Mutating a minibinder against an Actinomycetes HTH tetR-type domain-containing protein

Target sequence: MFGHSSKGVRPSWRREKPLPRISREQKERNRGRILAAAGEGFKARGIDGVGIDELMKAAGMSHGGFYNHFPSKEDLALEVLHQGFTDSLDTVAAVIDTHAHSGRAALHAIIDTYLSTEHRDHPEHGCASAALAADAGRHGVKAQEAYRRGLQGYIGAFADLLRVSARQRGTKLDARRAREQAIGLFSQMVGAQLIARAVAHADPGLSDEILSSNSKALKRLRM

Starting binder, 64 residues: MVEITIPIYGEGFQRVKVEFPEGTEEAAKKFKEYMRALQKERNGNVTEEEVREYAKEYKEELEK

The two are predicted to dock like this:
Amino acid sequence: MFGHSSKGVRPSWRREKPLPRISREQKERNRGRILAAAGEGFKARGIDGVGIDELMKAAGMSHGGFYNHFPSKEDLALEVLHQGFTDSLDTVAAVIDTHAHSGRAALHAIIDTYLSTEHRDHPEHGCASAALAADAGRHGVKAQEAYRRGLQGYIGAFADLLRVSARQRGTKLDARRAREQAIGLFSQMVGAQLIARAVAHADPGLSDEILSSNSKALKRLRM
Amino acid sequence: MVEITIPIYGEGFQRVKVEFPEGTEEAAKKFKEYMRALQKERNGNVTEEEVREYAKEYKEELEK
Repeated sequence: MFGHSSKGVRPSWRREKPLPRISREQKERNRGRILAAAGEGFKARGIDGVGIDELMKAAGMSHGGFYNHFPSKEDLALEVLHQGFTDSLDTVAAVIDTHAHSGRAALHAIIDTYLSTEHRDHPEHGCASAALAADAGRHGVKAQEAYRRGLQGYIGAFADLLRVSARQRGTKLDARRAREQAIGLFSQMVGAQLIARAVAHADPGLSDEILSSNSKALKRLRM
Repeated sequence: MVEITIPIYGEGFQRVKVEFPEGTEEAAKKFKEYMRALQKERNGNVTEEEVREYAKEYKEELEK
């Protein structure tokens, strides 16, 4: 998939000819439903925690249709990882645009959203970075590569914002230092969310404290 | 000229600056929305070169 940057889907403003493939359109819609159900299911329960039958039921489809769309559960998981990070990075890009005049404000908004109780309590609608980190490590090199691409996007975005924020404060932050800080910031956010979720039902007070303590710590960093 | 920034994130993170003629601010905003939708459909597989090519093509369409 990655590496073929100019093929496939055209921008909507460039439509030239109708392609009346009703069967193809129906197949594409069904594939999208499976992918959406898998995205929510895998983020909520892990890749191993959701079977194909369960995914197809959640998508409103029979089990037999799965192999018409995906060669394996592993291939589905790879697409979920790629799409999940694309969705997450699109959200990050939108926050950056909303706070175009302040790198610090953009960073704070990202931290607030990521370390929110809403994100903790609804992993099925959340970021793949927290929900699927351990799964990527357990599901082979291709899953790790999918995670790596999303990770590089997060590191790049945070490093960029840290450098913007430094310039706005009248200071200089070189690219290497910004990258080191971005890696730390991302790692702390992911770690905090994972730990907060791990105790969310057994000790909601501690779970809240983990989120709030890490949010405060990250916001105290020079940004 | 009106300048907009298109974030791309298929490999790392980059902001691509694109210029549009004065008086085309609404079209520039729509172009940004089109590029956002395209990145989502391609799972982030959009390059700087493609953004520049599509911007050129889009601006040519506006002149018709």

The site had two parts. On the target's helices, a largely nonpolar patch including Leu89, Ala93, Ile96 and Ala157 lay among Asp90, Asp97, Asp160, Arg148 and Arg149. The binder met this surface with Pro7, Tyr9, Phe13 and several charged side chains. Its two helices also touched the target's N-terminal stretch around Val9, Pro11 and Trp13.

All structures and outcomes here were computed, with no measured affinities behind them. Each variant was made by mutating the best binder so far, the incumbent, and was compared with it.

1. p.Arg36Glu + p.Leu38Arg was predicted to weaken binding greatly. In the binder's first helix, Arg36 had formed a salt bridge with target Asp90, while Leu38 lay against target Val9, Arg10 and Pro11. The variant could not be placed reliably on the target. Like-charge repulsion at Asp90 and a charge introduced into a nonpolar contact were both plausible causes.

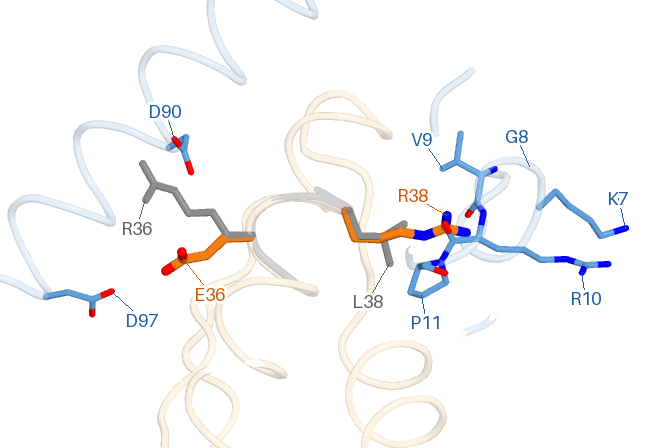
p.Arg36Glu + p.Leu38Arg overlaid on the incumbent's pose near target Val9, Arg10, Pro11 and Asp90, with old side chains gray, new ones orange and target residues blue. Each close-up shows one of several predicted models, with close polar atoms joined by dashes; only those that persist from model to model count as bonds in the text.

2. p.Arg42Lys scored level with the starting design, which stayed the incumbent. Binder Arg42 had touched target Ser6 and hydrogen-bonded to the backbone of target Val9. Lysine kept the charge but neither contact, and binder Leu38 and Tyr54 lost touch with target Val9 and Pro11, respectively. These interactions apparently contributed little.

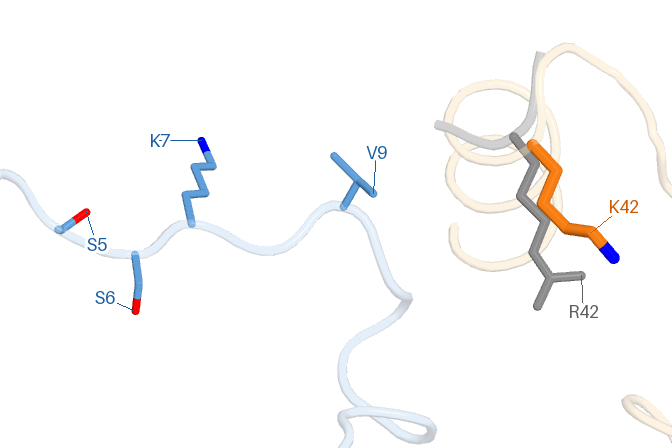
p.Arg42Lys beside target Ser5, Ser6, Lys7 and Val9.

3. With p.Tyr34Phe + p.Tyr58Asn, the modelled interface improved, and both mutations were carried forward. Binder Tyr34, in the first helix, had contacted only target Trp13, whereas phenylalanine reached Val9 and Pro11 as well. In the second helix, Asn58 retained the contact with target Trp13. Removing the hydroxyl at 34 may have suited that nonpolar cluster, although neither mutation was tested alone. The gain came even though binder Leu38 lost its contacts with target Val9 and Pro11, and binder Arg42 its hydrogen bond.

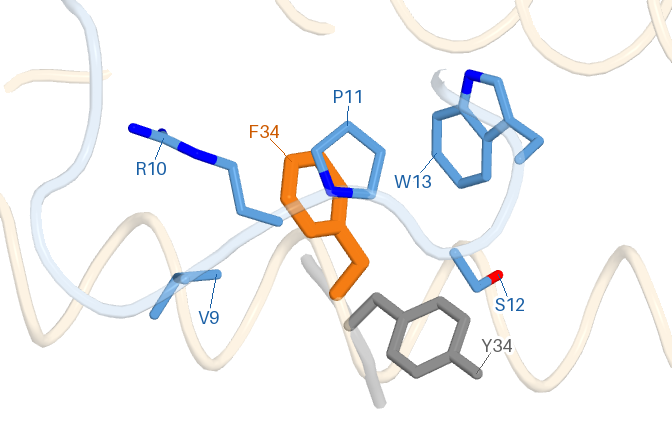
p.Tyr34Phe beside target Val9, Pro11 and Trp13.

4. p.Ala37Trp + p.Arg42Leu + p.Asn43Thr + p.Tyr54Gln scored far below the incumbent and gave no dependable binding orientation. Binder Ala37 had rested on target Val9, and the loop residue Asn43 had touched target His82 while its backbone hydrogen-bonded to target Thr86. Binder Arg42 and Tyr54 had only grazed the target. Crowding by tryptophan or distortion of the loop therefore seemed likelier explanations, but the four effects could not be separated.

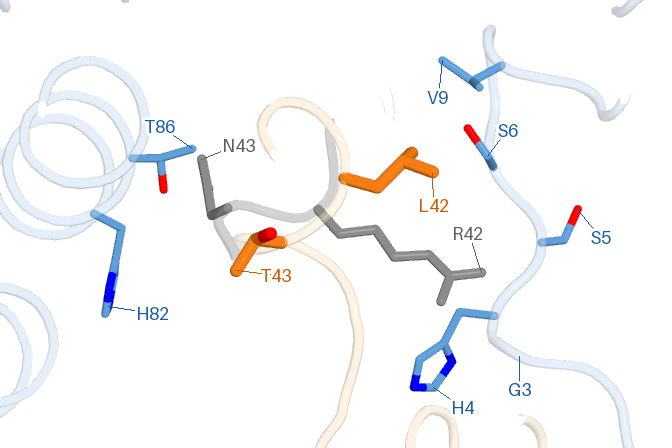
p.Arg42Leu + p.Asn43Thr overlaid on the incumbent's pose near target His4, Val9, His82 and Thr86.

5. p.Glu11Asp left predicted binding essentially unchanged and was not kept. Glu11, in the loop between the binder's strands, had paired with target Arg148. Aspartate, one methylene shorter, made no stable contact, which suggested that this salt bridge was dispensable.

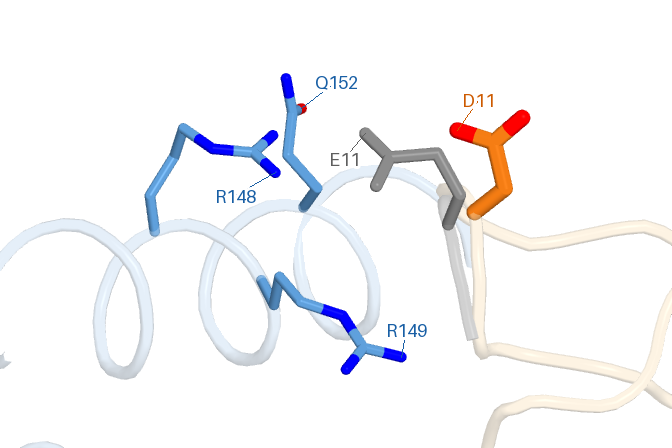
p.Glu11Asp beside target Arg148, Arg149 and Gln152.

6. p.Phe31Ile + p.Asn43Tyr was expected to hurt binding. Binder Tyr43 preserved the asparagine's contacts, reached target Gln83 and hydrogen-bonded to target Glu79. However, Ile31 lost the packing that phenylalanine had made against target Trp13, and the binder shifted. Its Lys40 traded target Asp90 for Asp87, and its Phe13 moved off target Asp160. The added contacts apparently did not repay the lost aromatic packing or the displacement.

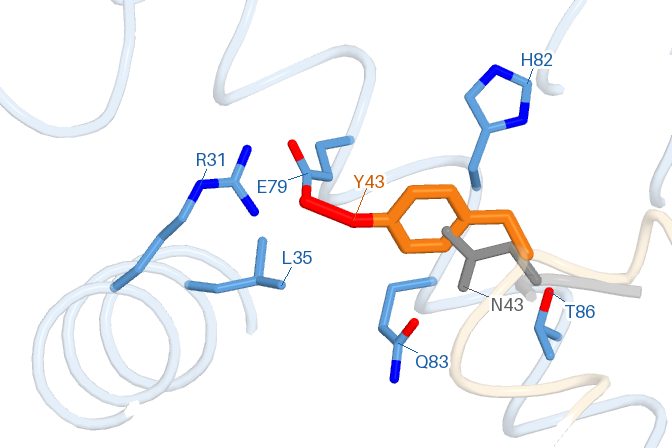
p.Asn43Tyr beside target Glu79, His82, Gln83 and Thr86.

7. p.Glu50Ser scored about the same as the incumbent and was set aside. Neither side chain at this position in the binder's second helix engaged the target consistently, so there was little to lose.

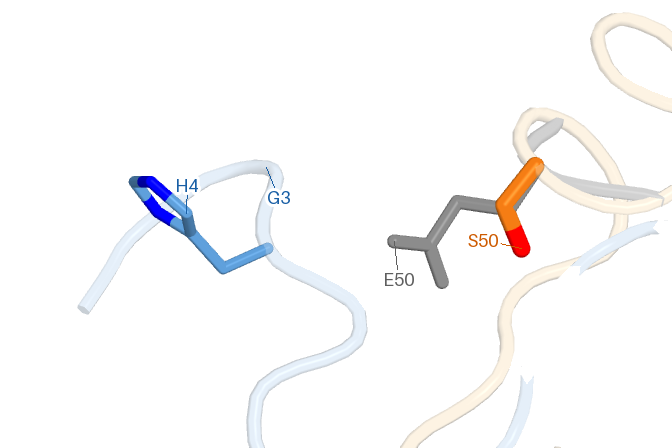
p.Glu50Ser with target Gly3 and His4.

8. The modelled interface neither improved nor deteriorated appreciably with p.Tyr54Leu + p.Glu57Tyr, so the incumbent stood. Binder Tyr54 had brushed target Trp13 and Arg14, and binder Glu57 had formed a salt bridge with that arginine. Neither replacement held a contact, and the backbone hydrogen bond from binder Asn43 to target Thr86 also disappeared. This part of the second helix seemed to bear little load.

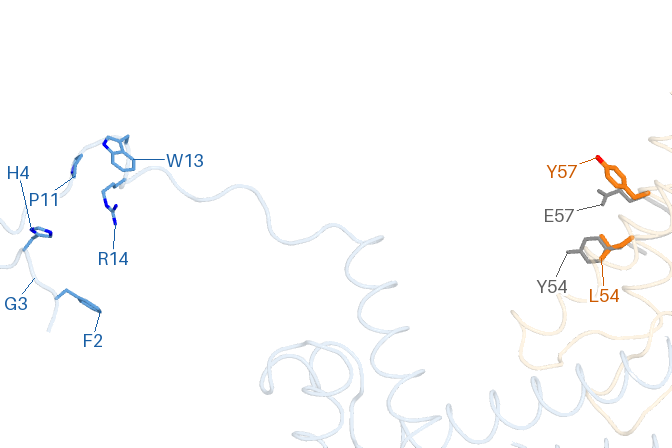
p.Tyr54Leu + p.Glu57Tyr near target Pro11, Trp13 and Arg14.

9. p.Tyr9Asn + p.Glu57Asp was predicted to weaken binding sharply, leaving the binder's placement uncertain. The binder's loop residue Tyr9 had lain across target Thr86, Leu89 and Asp90, a surface that a small, polar asparagine would struggle to cover. Since the previous variant had lost the bridge from binder Glu57 to target Arg14 without evident cost, removal of the ring was the likelier cause.

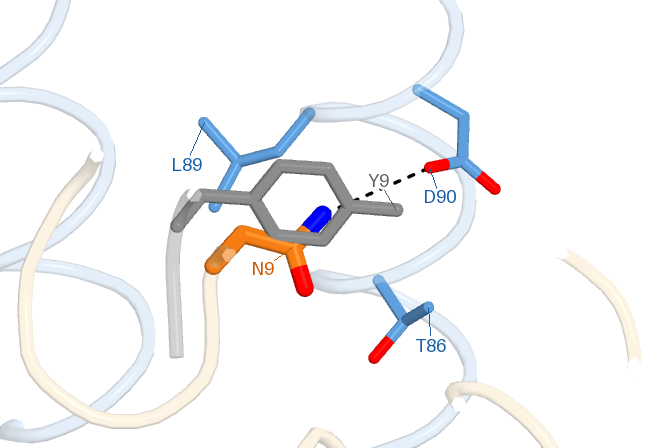
p.Tyr9Asn with target Thr86, Leu89 and Asp90.

10. p.Glu11Lys + p.Arg36Glu scored far below the incumbent, and no trustworthy complex emerged. Both mutations reversed a salt-bridging charge: binder Glu11 had faced target Arg148, and binder Arg36 target Asp90. This second large loss involving Glu36 pointed toward repulsion from Asp90, although that mutation was never tested alone and Lys11 could have added repulsion of its own.

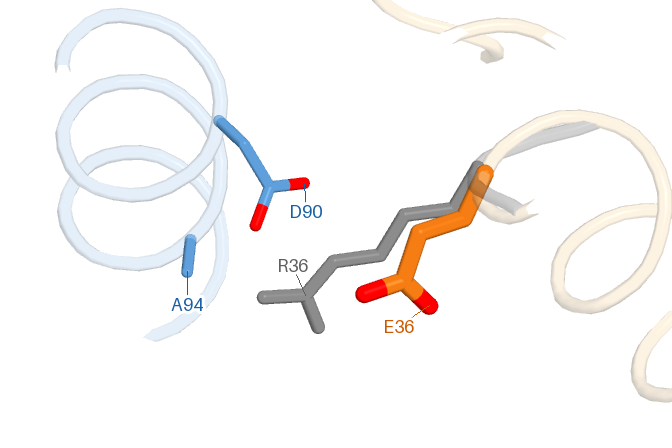
p.Arg36Glu overlaid on the incumbent's pose near target Asp90 and Ala94.

11. With p.Ala37Phe + p.Lys40Asn, the modelled interface deteriorated severely and no longer had a well-defined arrangement. Binder Lys40 had packed against target Asp90 and paired with its charge, which neutral asparagine could not do. As in variant 4, a large ring also replaced binder Ala37 beside target Val9. Either the lost charge or crowding could have been responsible.

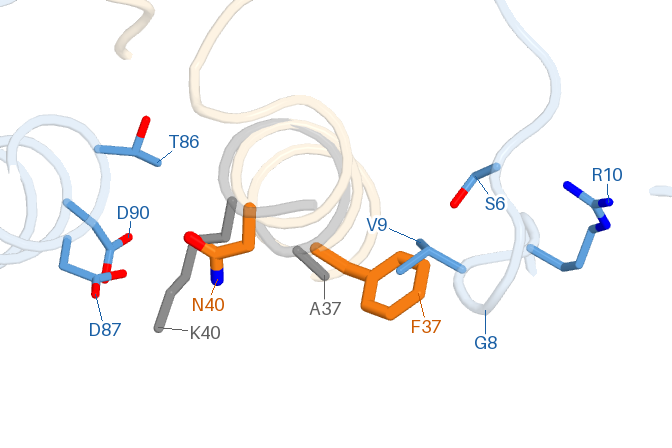
p.Ala37Phe + p.Lys40Asn overlaid on the incumbent's pose near target Val9, Thr86, Asp87 and Asp90.

12. p.Gly10Asn + p.Glu11Asp + p.Phe34Lys + p.Asn43Phe was expected to hurt binding. Binder position 10 lost its backbone hydrogen bond to target Arg149, position 11 its bridge to target Arg148, and position 34 its packing against target Val9, Pro11 and Trp13. Binder Phe43 added contacts with target Gln83 and Arg149, but the binder shifted and its Tyr9 left target Asp90. Lysine probably suited the nonpolar cluster poorly, and a ring at 43 again coincided with displacement.

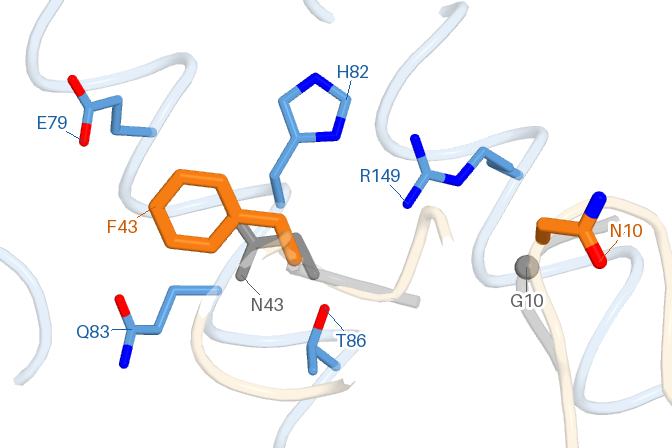
p.Gly10Asn + p.Asn43Phe near target His82, Gln83, Thr86 and Arg149.

13. p.Pro7Leu was predicted to strengthen binding greatly and became the incumbent. In the binder's first strand, proline had touched only target Ala93, whereas leucine reached Ile96 too. Binder Arg15 also gained packing against target Asp160. Here a single mutation earned the credit, probably because the longer side chain covered more of the nonpolar patch. Replacing proline may also have eased the strand's geometry.

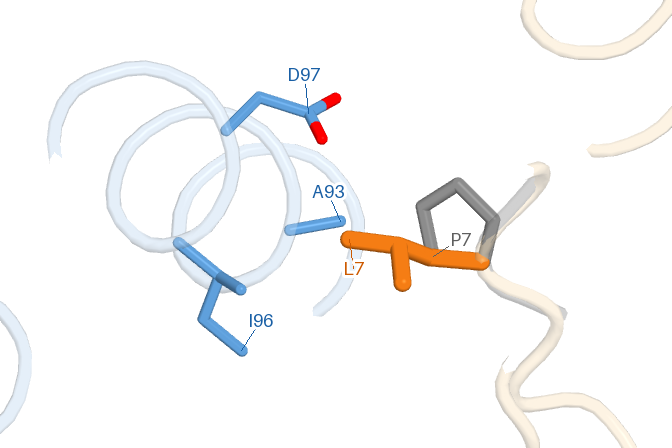
p.Pro7Leu beside target Ala93, Ile96 and Asp97.

14. p.Phe31Ile + p.Asn45Glu scored below the new incumbent. At binder loop position 45, glutamate turned a glancing contact with target Arg149 into a salt bridge, while binder Arg36 lost its packing against target Asp90. Neither residue at 31 had a stable target contact in this background, so the contacts explained the result poorly. Ile31, shared with variant 6, might have disturbed the binder's own packing.

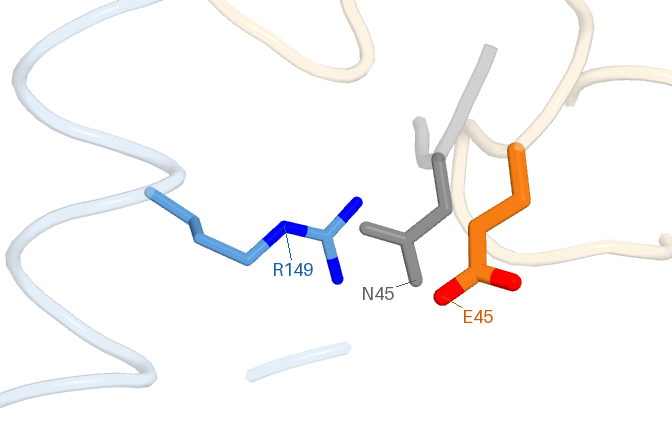
p.Asn45Glu beside target Arg149.

15. p.Leu7Tyr + p.Glu11Asp + p.Gln39Ile + p.Arg52Gln was expected to help binding, and all four mutations were kept. Binder Tyr7 retained target Ala93 and Ile96 and added packing and a hydrogen bond with Asp97. This time, binder Asp11 held the bridge to target Arg148 and also touched Arg149, while binder Ile39 and Gln52 made no lasting contacts. Binder Lys40 gained target Thr86 and Asp87, binder Asn43 exchanged its backbone hydrogen bond to target Thr86 for a side-chain one, and binder Arg36 lost packing against target Asp90. Tyrosine's match to a nonpolar patch with an acidic edge was a plausible reason for the gain, but it was not isolated.

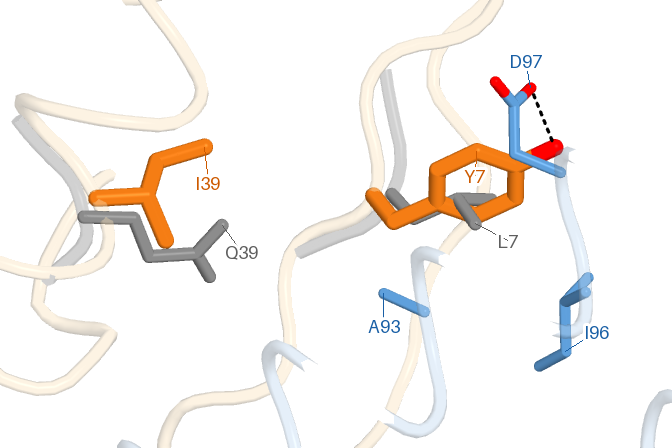
p.Leu7Tyr + p.Gln39Ile with target Ala93, Ile96 and Asp97.

Variant 15 was the overall best, scoring far above the start with a confidently predicted interface. Relative to the start, it carried p.Pro7Tyr + p.Glu11Asp + p.Tyr34Phe + p.Gln39Ile + p.Arg52Gln + p.Tyr58Asn.

Final sequence: MVEITIYIYGDGFQRVKVEFPEGTEEAAKKFKEFMRALIKERNGNVTEEEVQEYAKENKEELEK

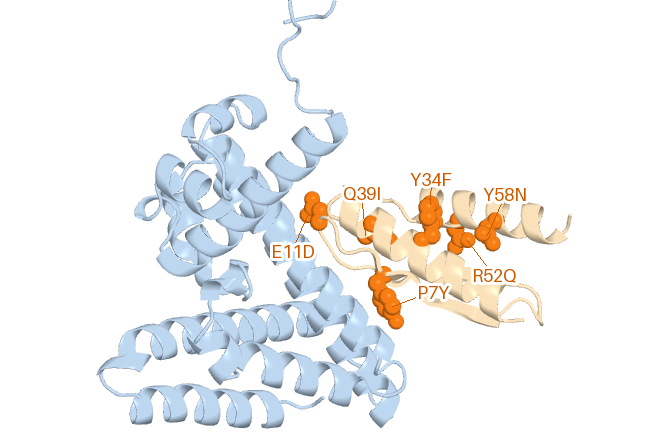
The final complex, with the target pale blue, the binder pale orange and side chains that differ from the start as orange spheres.

The predictions favored a binder that covered the target's helical patch and complemented the surrounding charges. The clearest preference was for a sizeable hydrophobic or aromatic residue at binder position 7, reaching target Ala93 and Ile96. Alongside it, the rings of binder Tyr9 and Phe13 covered target Leu89, Ile96 and Ala157. Positive side chains met the target's acids, with binder Arg15 at Asp160, Lys32 at Asp97, Arg36 at Asp90, and Lys40 at Asp87 and Asp90. The binder's compact, polar Asn43 and Asn45 supplied hydrogen bonds to target Thr86 and Arg149. Phe34 was retained, although the final interface showed no stable contact with the target's N-terminal stretch, and binder positions 42, 50, 54 and 57 each tolerated a substitution.

The predictions disfavored variants with an acid at binder position 36, no charge at 40, no ring at 9, bulky aromatics at 37 or 43, or isoleucine at 31. Each of these cautions came from combined mutations, so each remained an inference.